User: The target is a glyoxalase/bleomycin resistance protein/dioxygenase from Spirochaetota.

Target sequence: MKFCWTTLHVNNMEESFDFYTRIVGLEVDSRLKPNESYEIVFLGSQDTKIELICDSKNEKKEYGKDISIGFEVRSLDDTIQILREESIEIVEGPVQPNPKTRFIIALDPNGMRIQFVERSL

Starting nanobody, numbered sequentially along the chain: QVQLVESGGGLVQPGRSLRLSCAASGYTRRIGRMAWYRQAPGKQRELVASINILGSTKYADSVKGRFTISRDNGKNTVYLQMNSLKPEDTAVYYCNVERLNYWGQGTQVTVSS

Every structure and binding outcome here is computed rather than measured.

Is a variant with arginine 29 to tryptophan, glycine 32 to tyrosine and lysine 58 to phenylalanine a stronger binder, weaker or unchanged?

Model: Much weaker, by prediction, with no reliable docked arrangement. Binder Arg29 in CDR1 and Lys58 in CDR2 lose the charges that pair with target Asp18 and Glu27, and a large ring replaces Gly32 near target Arg22. No substitution can be singled out. The starting design remains the current lead.

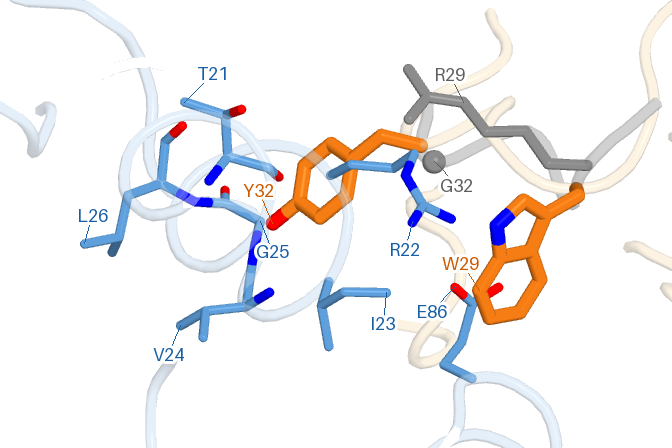
Arginine 29 to tryptophan and glycine 32 to tyrosine, overlaid on the earlier pose near target Thr21 to Leu26 and Glu86, with old side chains gray, new ones orange and target residues blue. Throughout, dashed lines are the polar contacts of just the one model drawn; the text goes by what most predictions agree on, which may be fewer bonds.

User: Should arginine 33 to proline keep, gain or lose binding?

Model: It is predicted to gain binding, and becomes the current lead. Binder Arg33 in CDR1 has no lasting contact, whereas proline rests against Gly25 in a target loop, which may suit a compact neighbor. Elsewhere, binder Arg99 settles against target Arg22, while Asn52, Ile53 and Leu54 give up contacts with target Gly25, Ile82 and Ile23, respectively.

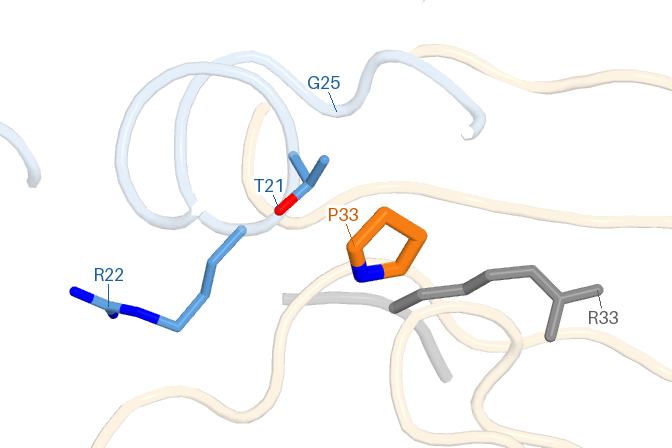
Arginine 33 to proline, with target Thr21, Arg22 and Gly25.

User: Does arginine 29 to aspartate give a stronger binder than the current lead?

Model: No, a far weaker one is predicted, and its placement on the target is uncertain. In the lead, binder Arg29 forms salt bridges with target Asp18 and Glu86. Reversing its charge probably turns that attraction into repulsion.

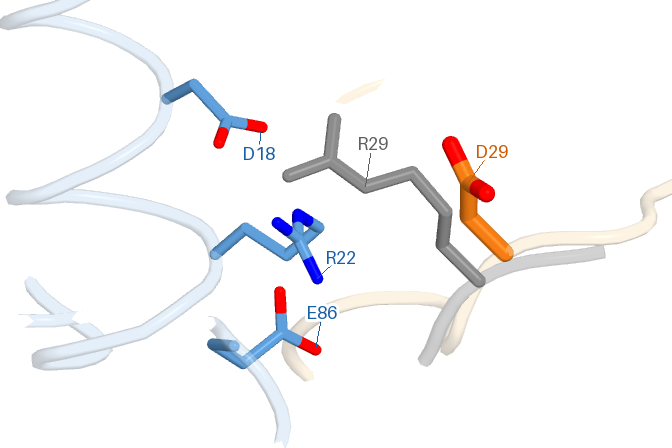
Arginine 29 to aspartate, with target Asp18, Arg22 and Glu86.

User: Will arginine 29 to threonine let the binder engage more strongly?

Model: No, less strongly in the model. The short, neutral threonine loses the salt bridges and finds no stable partner. The loss is smaller than with aspartate, consistent with removing an attraction without adding repulsion. Arg29 stays.

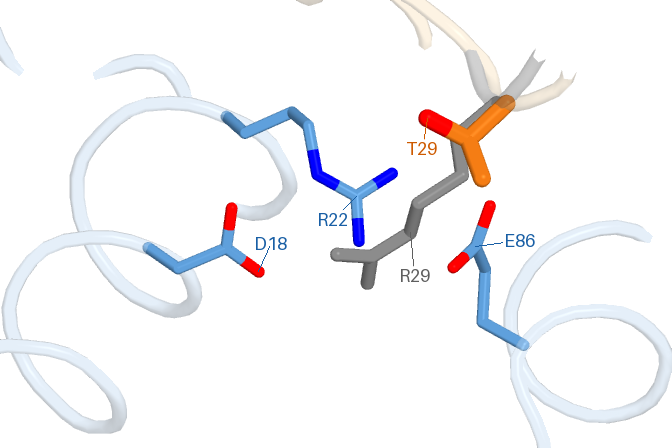
Arginine 29 to threonine, with target Asp18, Arg22 and Glu86.

User: How does glutamate 98 to proline alter the interaction?

Model: The predicted interaction is enhanced. Binder Glu98 in CDR3 lies near target Glu27, placing negative charges together. Proline makes no persistent target contact, so the benefit plausibly comes from relieving that repulsion. This variant, carrying Pro33 and Pro98, is now the current lead.

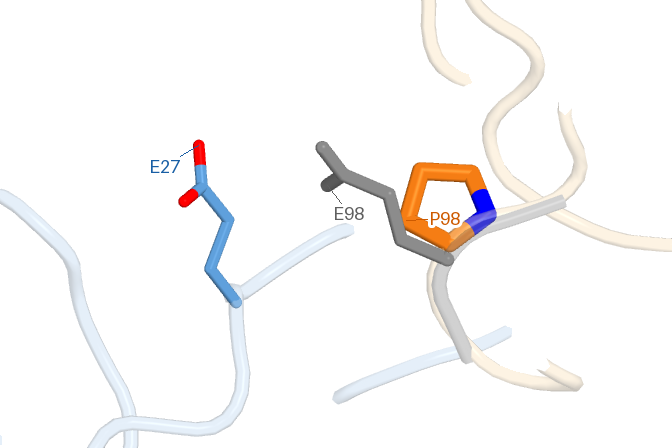
Glutamate 98 to proline, with target Glu27.

User: What does asparagine 52 to aspartate do to affinity?

Model: It reduces the predicted affinity. Binder Asn52 in CDR2 hydrogen-bonds to the backbone of target Val24, while aspartate only grazes Val24 and Gly25. Despite its similar shape, aspartate lacks the amide that can donate a hydrogen bond to a backbone carbonyl, which may explain the loss. Asn52 is retained.

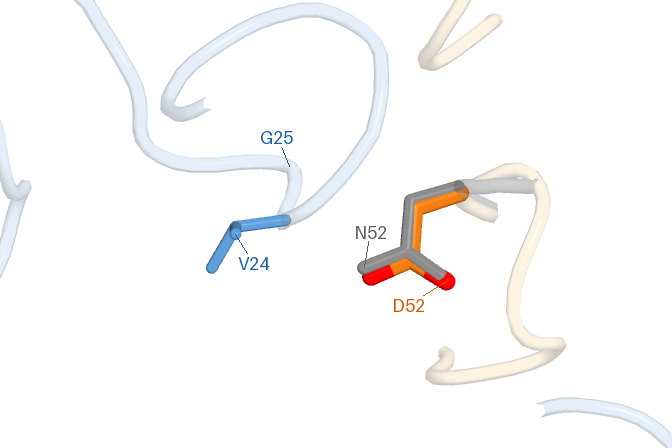
Asparagine 52 to aspartate, with target Val24 and Gly25.

User: Take asparagine 52 to arginine, glycine 55 to asparagine and arginine 99 to lysine together. Stronger, weaker or no change?

Model: Far weaker, as computed, and no dependable binding arrangement emerges. In the lead, binder Asn52 bonds to the target backbone, Gly55 in CDR2 brushes target Arg74, and Arg99 in CDR3 lies against target Thr21 and Arg22. Disturbing any of these could contribute. The lead is unchanged.

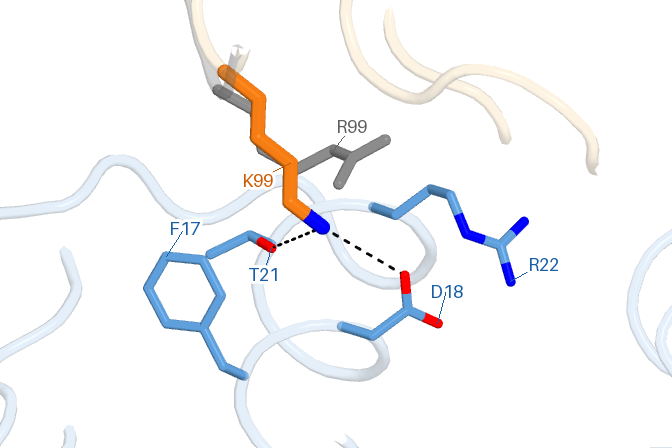
Arginine 99 to lysine, with target Phe17, Asp18, Thr21 and Arg22.

User: Would arginine 29 to lysine, proline 33 to alanine and glycine 55 to tyrosine keep, gain or lose binding?

Model: They are expected to lose a great deal, so none is adopted. Binder Lys29 keeps the salt bridge to target Asp18 and leans on Arg22, Tyr55 meets target Asp78, and Arg99 gains polar links to target Asp18 and Thr21. However, Ala33 loses proline's contact with target Gly25, and binder Arg30 leaves target Ile82. These mixed changes do not clearly explain so large a drop.

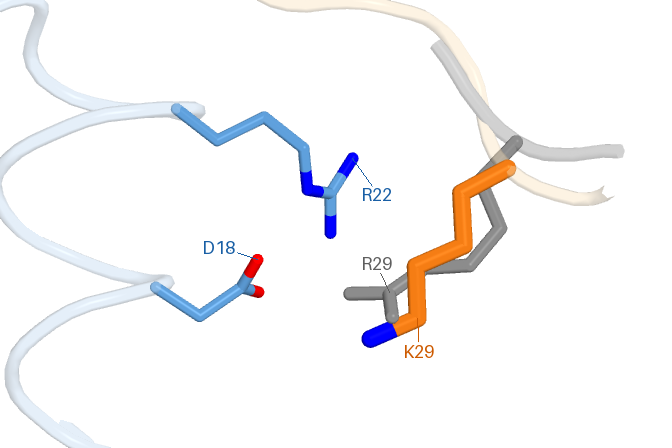
Arginine 29 to lysine, with target Asp18 and Arg22.

User: Is arginine 99 to lysine, on its own, stronger than the current lead?

Model: No, it is predicted to be much weaker. Lysine gains a salt bridge with target Asp18 and touches Phe17 and Thr21, but stops resting on Arg22. Binder Lys58 gains a hydrogen bond to target Ser45, while binder Arg30 loses its contacts with target Ile82 and Glu86. Arginine's broad, flat tip may hold an arrangement that charge alone cannot, so Arg99 stays.

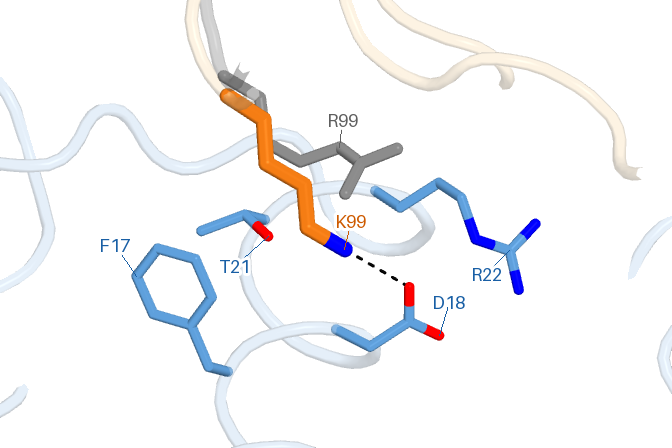
Arginine 99 to lysine, with target Phe17, Asp18, Thr21 and Arg22.

User: Will lysine 58 to aspartate make the binder engage more strongly?

Model: No, about as strongly, according to the prediction. The salt bridge from binder Lys58 to target Glu27 disappears with nothing replacing it. That pairing seems to contribute little, as is common for salt bridges exposed to water. The current lead keeps Lys58.

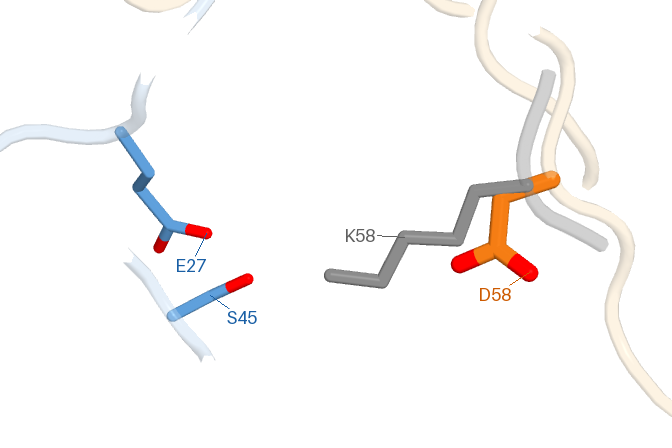
Lysine 58 to aspartate, with target Glu27 and Ser45.

User: What effect does arginine 30 to glutamine have on the interaction?

Model: The modeled interaction is diminished. Binder Arg30 in CDR1 lies along target Ile82 and Glu85 and forms salt bridges with Glu85 and Glu86, all on a helix. Glutamine keeps only the backbone hydrogen bond with target Arg22, and a new contact between binder Leu54 and target Val73 does not compensate. Length and positive charge both appear useful, and Arg30 remains.

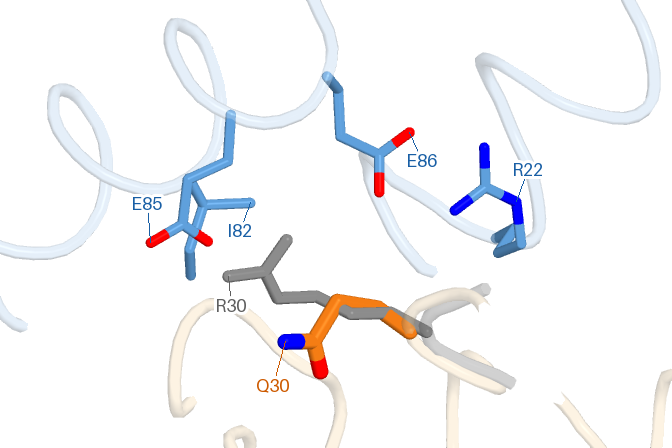
Arginine 30 to glutamine, with target Arg22, Ile82, Glu85 and Glu86.

User: How does proline 33 to tyrosine affect affinity?

Model: Predicted affinity falls sharply, and the variant cannot be placed reliably on the target. Binder Pro33 fits against target Gly25, where a large aromatic ring probably lacks room. The lead stands.

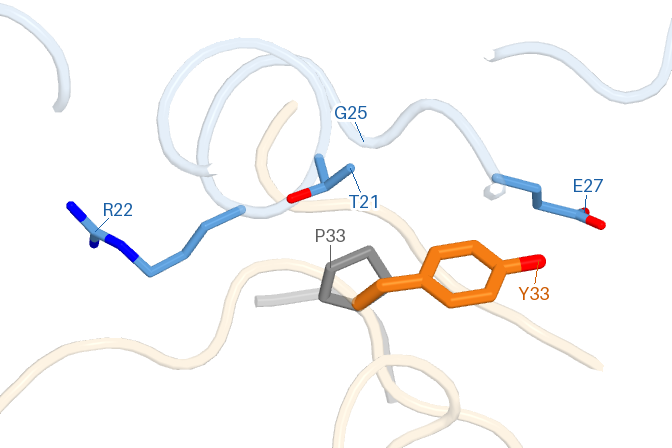
Proline 33 to tyrosine, overlaid on the earlier pose with target Thr21, Arg22, Gly25 and Glu27.

User: Does arginine 99 to threonine count as stronger, weaker or no change?

Model: Weaker, by prediction, so it is not kept. Threonine still touches target Thr21 but no longer reaches Arg22. Arginine's contact there seems worth more than the cost of neighboring positive charges. The contacts do not clearly explain why threonine fares better than lysine.

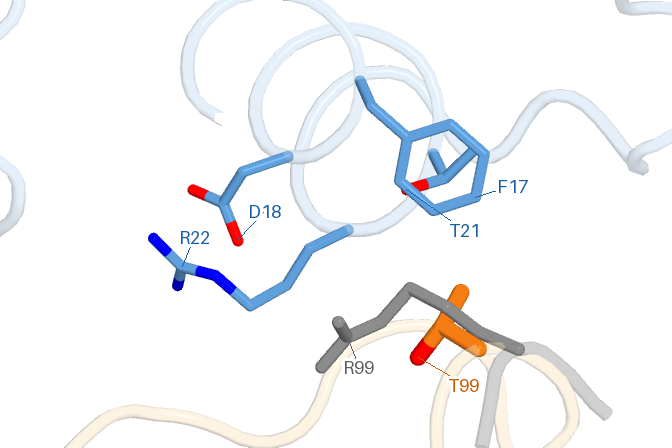
Arginine 99 to threonine, with target Phe17, Asp18, Thr21 and Arg22.

User: Are tyrosine 27 to alanine, isoleucine 31 to leucine and proline 33 to asparagine likely to keep, gain or lose binding?

Model: Together they are predicted to gain binding, and all enter the current lead. In the binder's CDR1, Ala27 gives up tyrosine's glancing contact with target Arg22, while Leu31 skims it as isoleucine does. Asn33 stays against target Gly25 and adds a hydrogen bond to its backbone. Binder Leu54 also picks up target Val73. The hydrogen bond is a plausible contributor, but this variant does not isolate it.

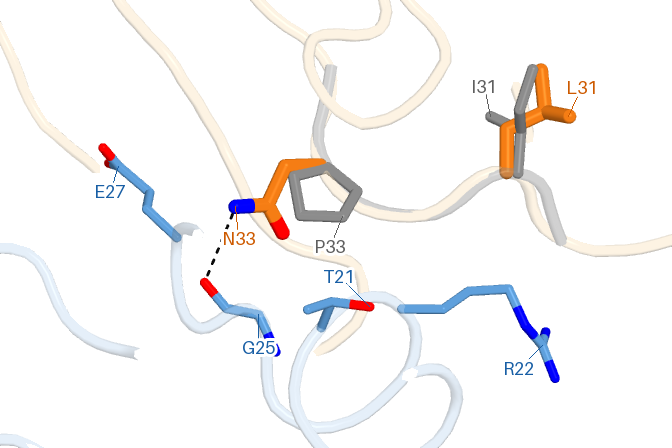
Proline 33 to asparagine and isoleucine 31 to leucine, with target Thr21, Arg22, Gly25 and Glu27.

User: Is the asparagine 33 to arginine variant stronger than the current lead?

Model: No, far weaker in the model, so Asn33 stays. Arginine keeps the hydrogen bond to the backbone of target Gly25, but its side chain lies against Glu27 instead, and binder Asn52 takes up contact with Gly25. The bond alone therefore seems insufficient. As the proline and tyrosine results also suggest, a compact fit probably matters here.

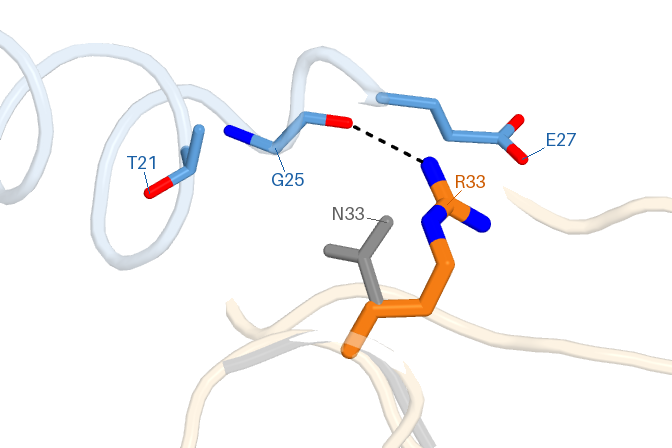
Asparagine 33 to arginine, with target Thr21, Gly25 and Glu27.

User: Will arginine 99 to alanine let the binder engage more strongly?

Model: No, much less strongly, as predicted. Alanine holds neither target Thr21 nor Arg22. In CDR2, binder Asn52 also loses its hydrogen bond to target Val24, and Leu54 loses target Val73. Arg99, which is retained, may help seat the other loops.

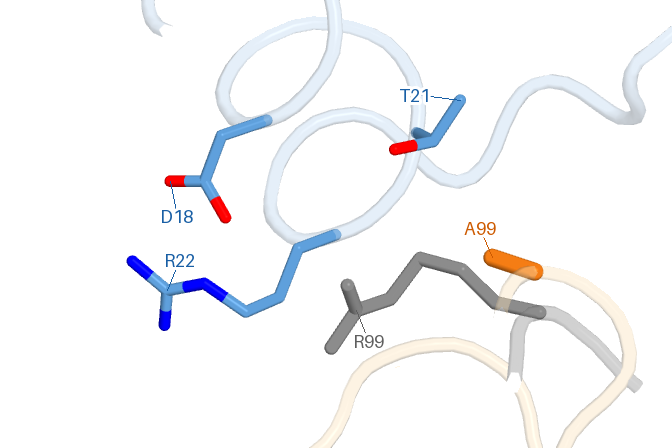
Arginine 99 to alanine, with target Asp18, Thr21 and Arg22.

User: How do glycine 32 to alanine, leucine 54 to aspartate and glycine 55 to valine alter the interaction?

Model: The predicted interaction is greatly diminished, with no trustworthy docked structure, and the lead is unchanged. Binder Leu54 nestles among target Val73, Thr79, Ile82 and Phe116, a largely hydrophobic patch where a charge would probably be costly. The other substitutions add bulk at binder Gly32, near target Arg22, and at Gly55, which makes a backbone hydrogen bond with target Arg74. Their separate effects are unknown.

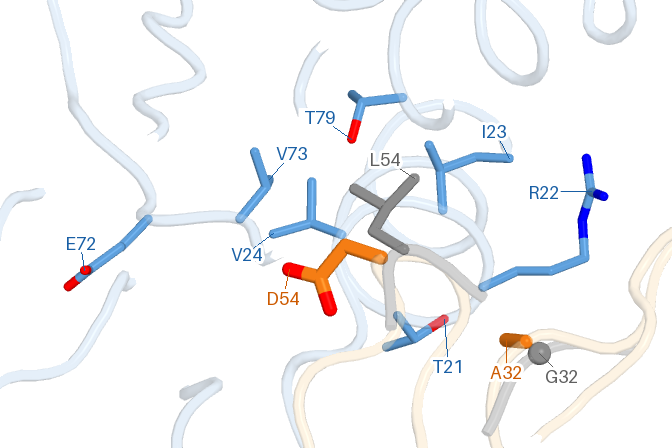
Leucine 54 to aspartate and glycine 32 to alanine, overlaid on the earlier pose with target Thr21 to Val24, Glu72, Val73 and Thr79.

User: Which design is best overall, and what does this target want from a binder?

Model: The best carries Ala27, Leu31, Asn33 and Pro98. It is predicted to bind far better than the starting nanobody, with a confidently modeled interface.

Its sequence is: QVQLVESGGGLVQPGRSLRLSCAASGATRRLGNMAWYRQAPGKQRELVASINILGSTKYADSVKGRFTISRDNGKNTVYLQMNSLKPEDTAVYYCNVPRLNYWGQGTQVTVSS

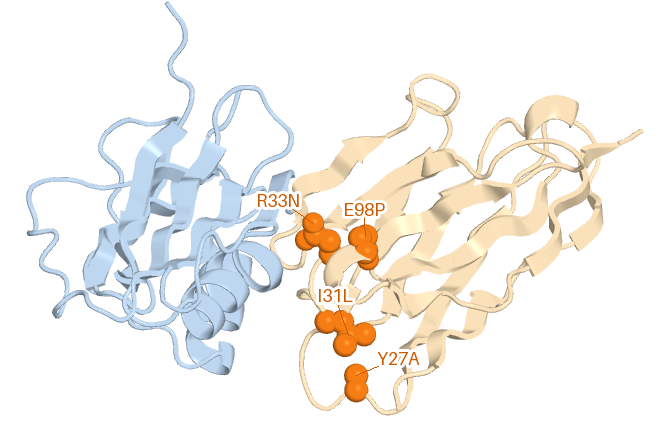
The final complex, with the target pale blue, the binder pale orange and side chains that differ from the start as orange spheres.

The predictions favor arginine at binder positions 29 and 30, reaching target Asp18, Glu85 and Glu86, and at 99, lying against target Thr21 and Arg22. They favor a compact residue at 33, asparagine or proline, against target Gly25, and a neutral amide at 52 for the backbone of target Val24.

The modeled hydrophobic contacts come from binder Ile53 on target Ile23 and Leu54 in the patch around Ile82 and Phe116, with Gly55 bonding to target Arg74. None of these is tested alone, so their importance is inferred. At binder position 98, proline is favored over glutamate near target Glu27, while the salt bridge from Lys58 appears dispensable.

The predictions argue against aspartate at binder positions 29 and 52, bulky residues at 33, and shortening or neutralizing the interface arginines. At 99, even lysine is a poor predicted substitute.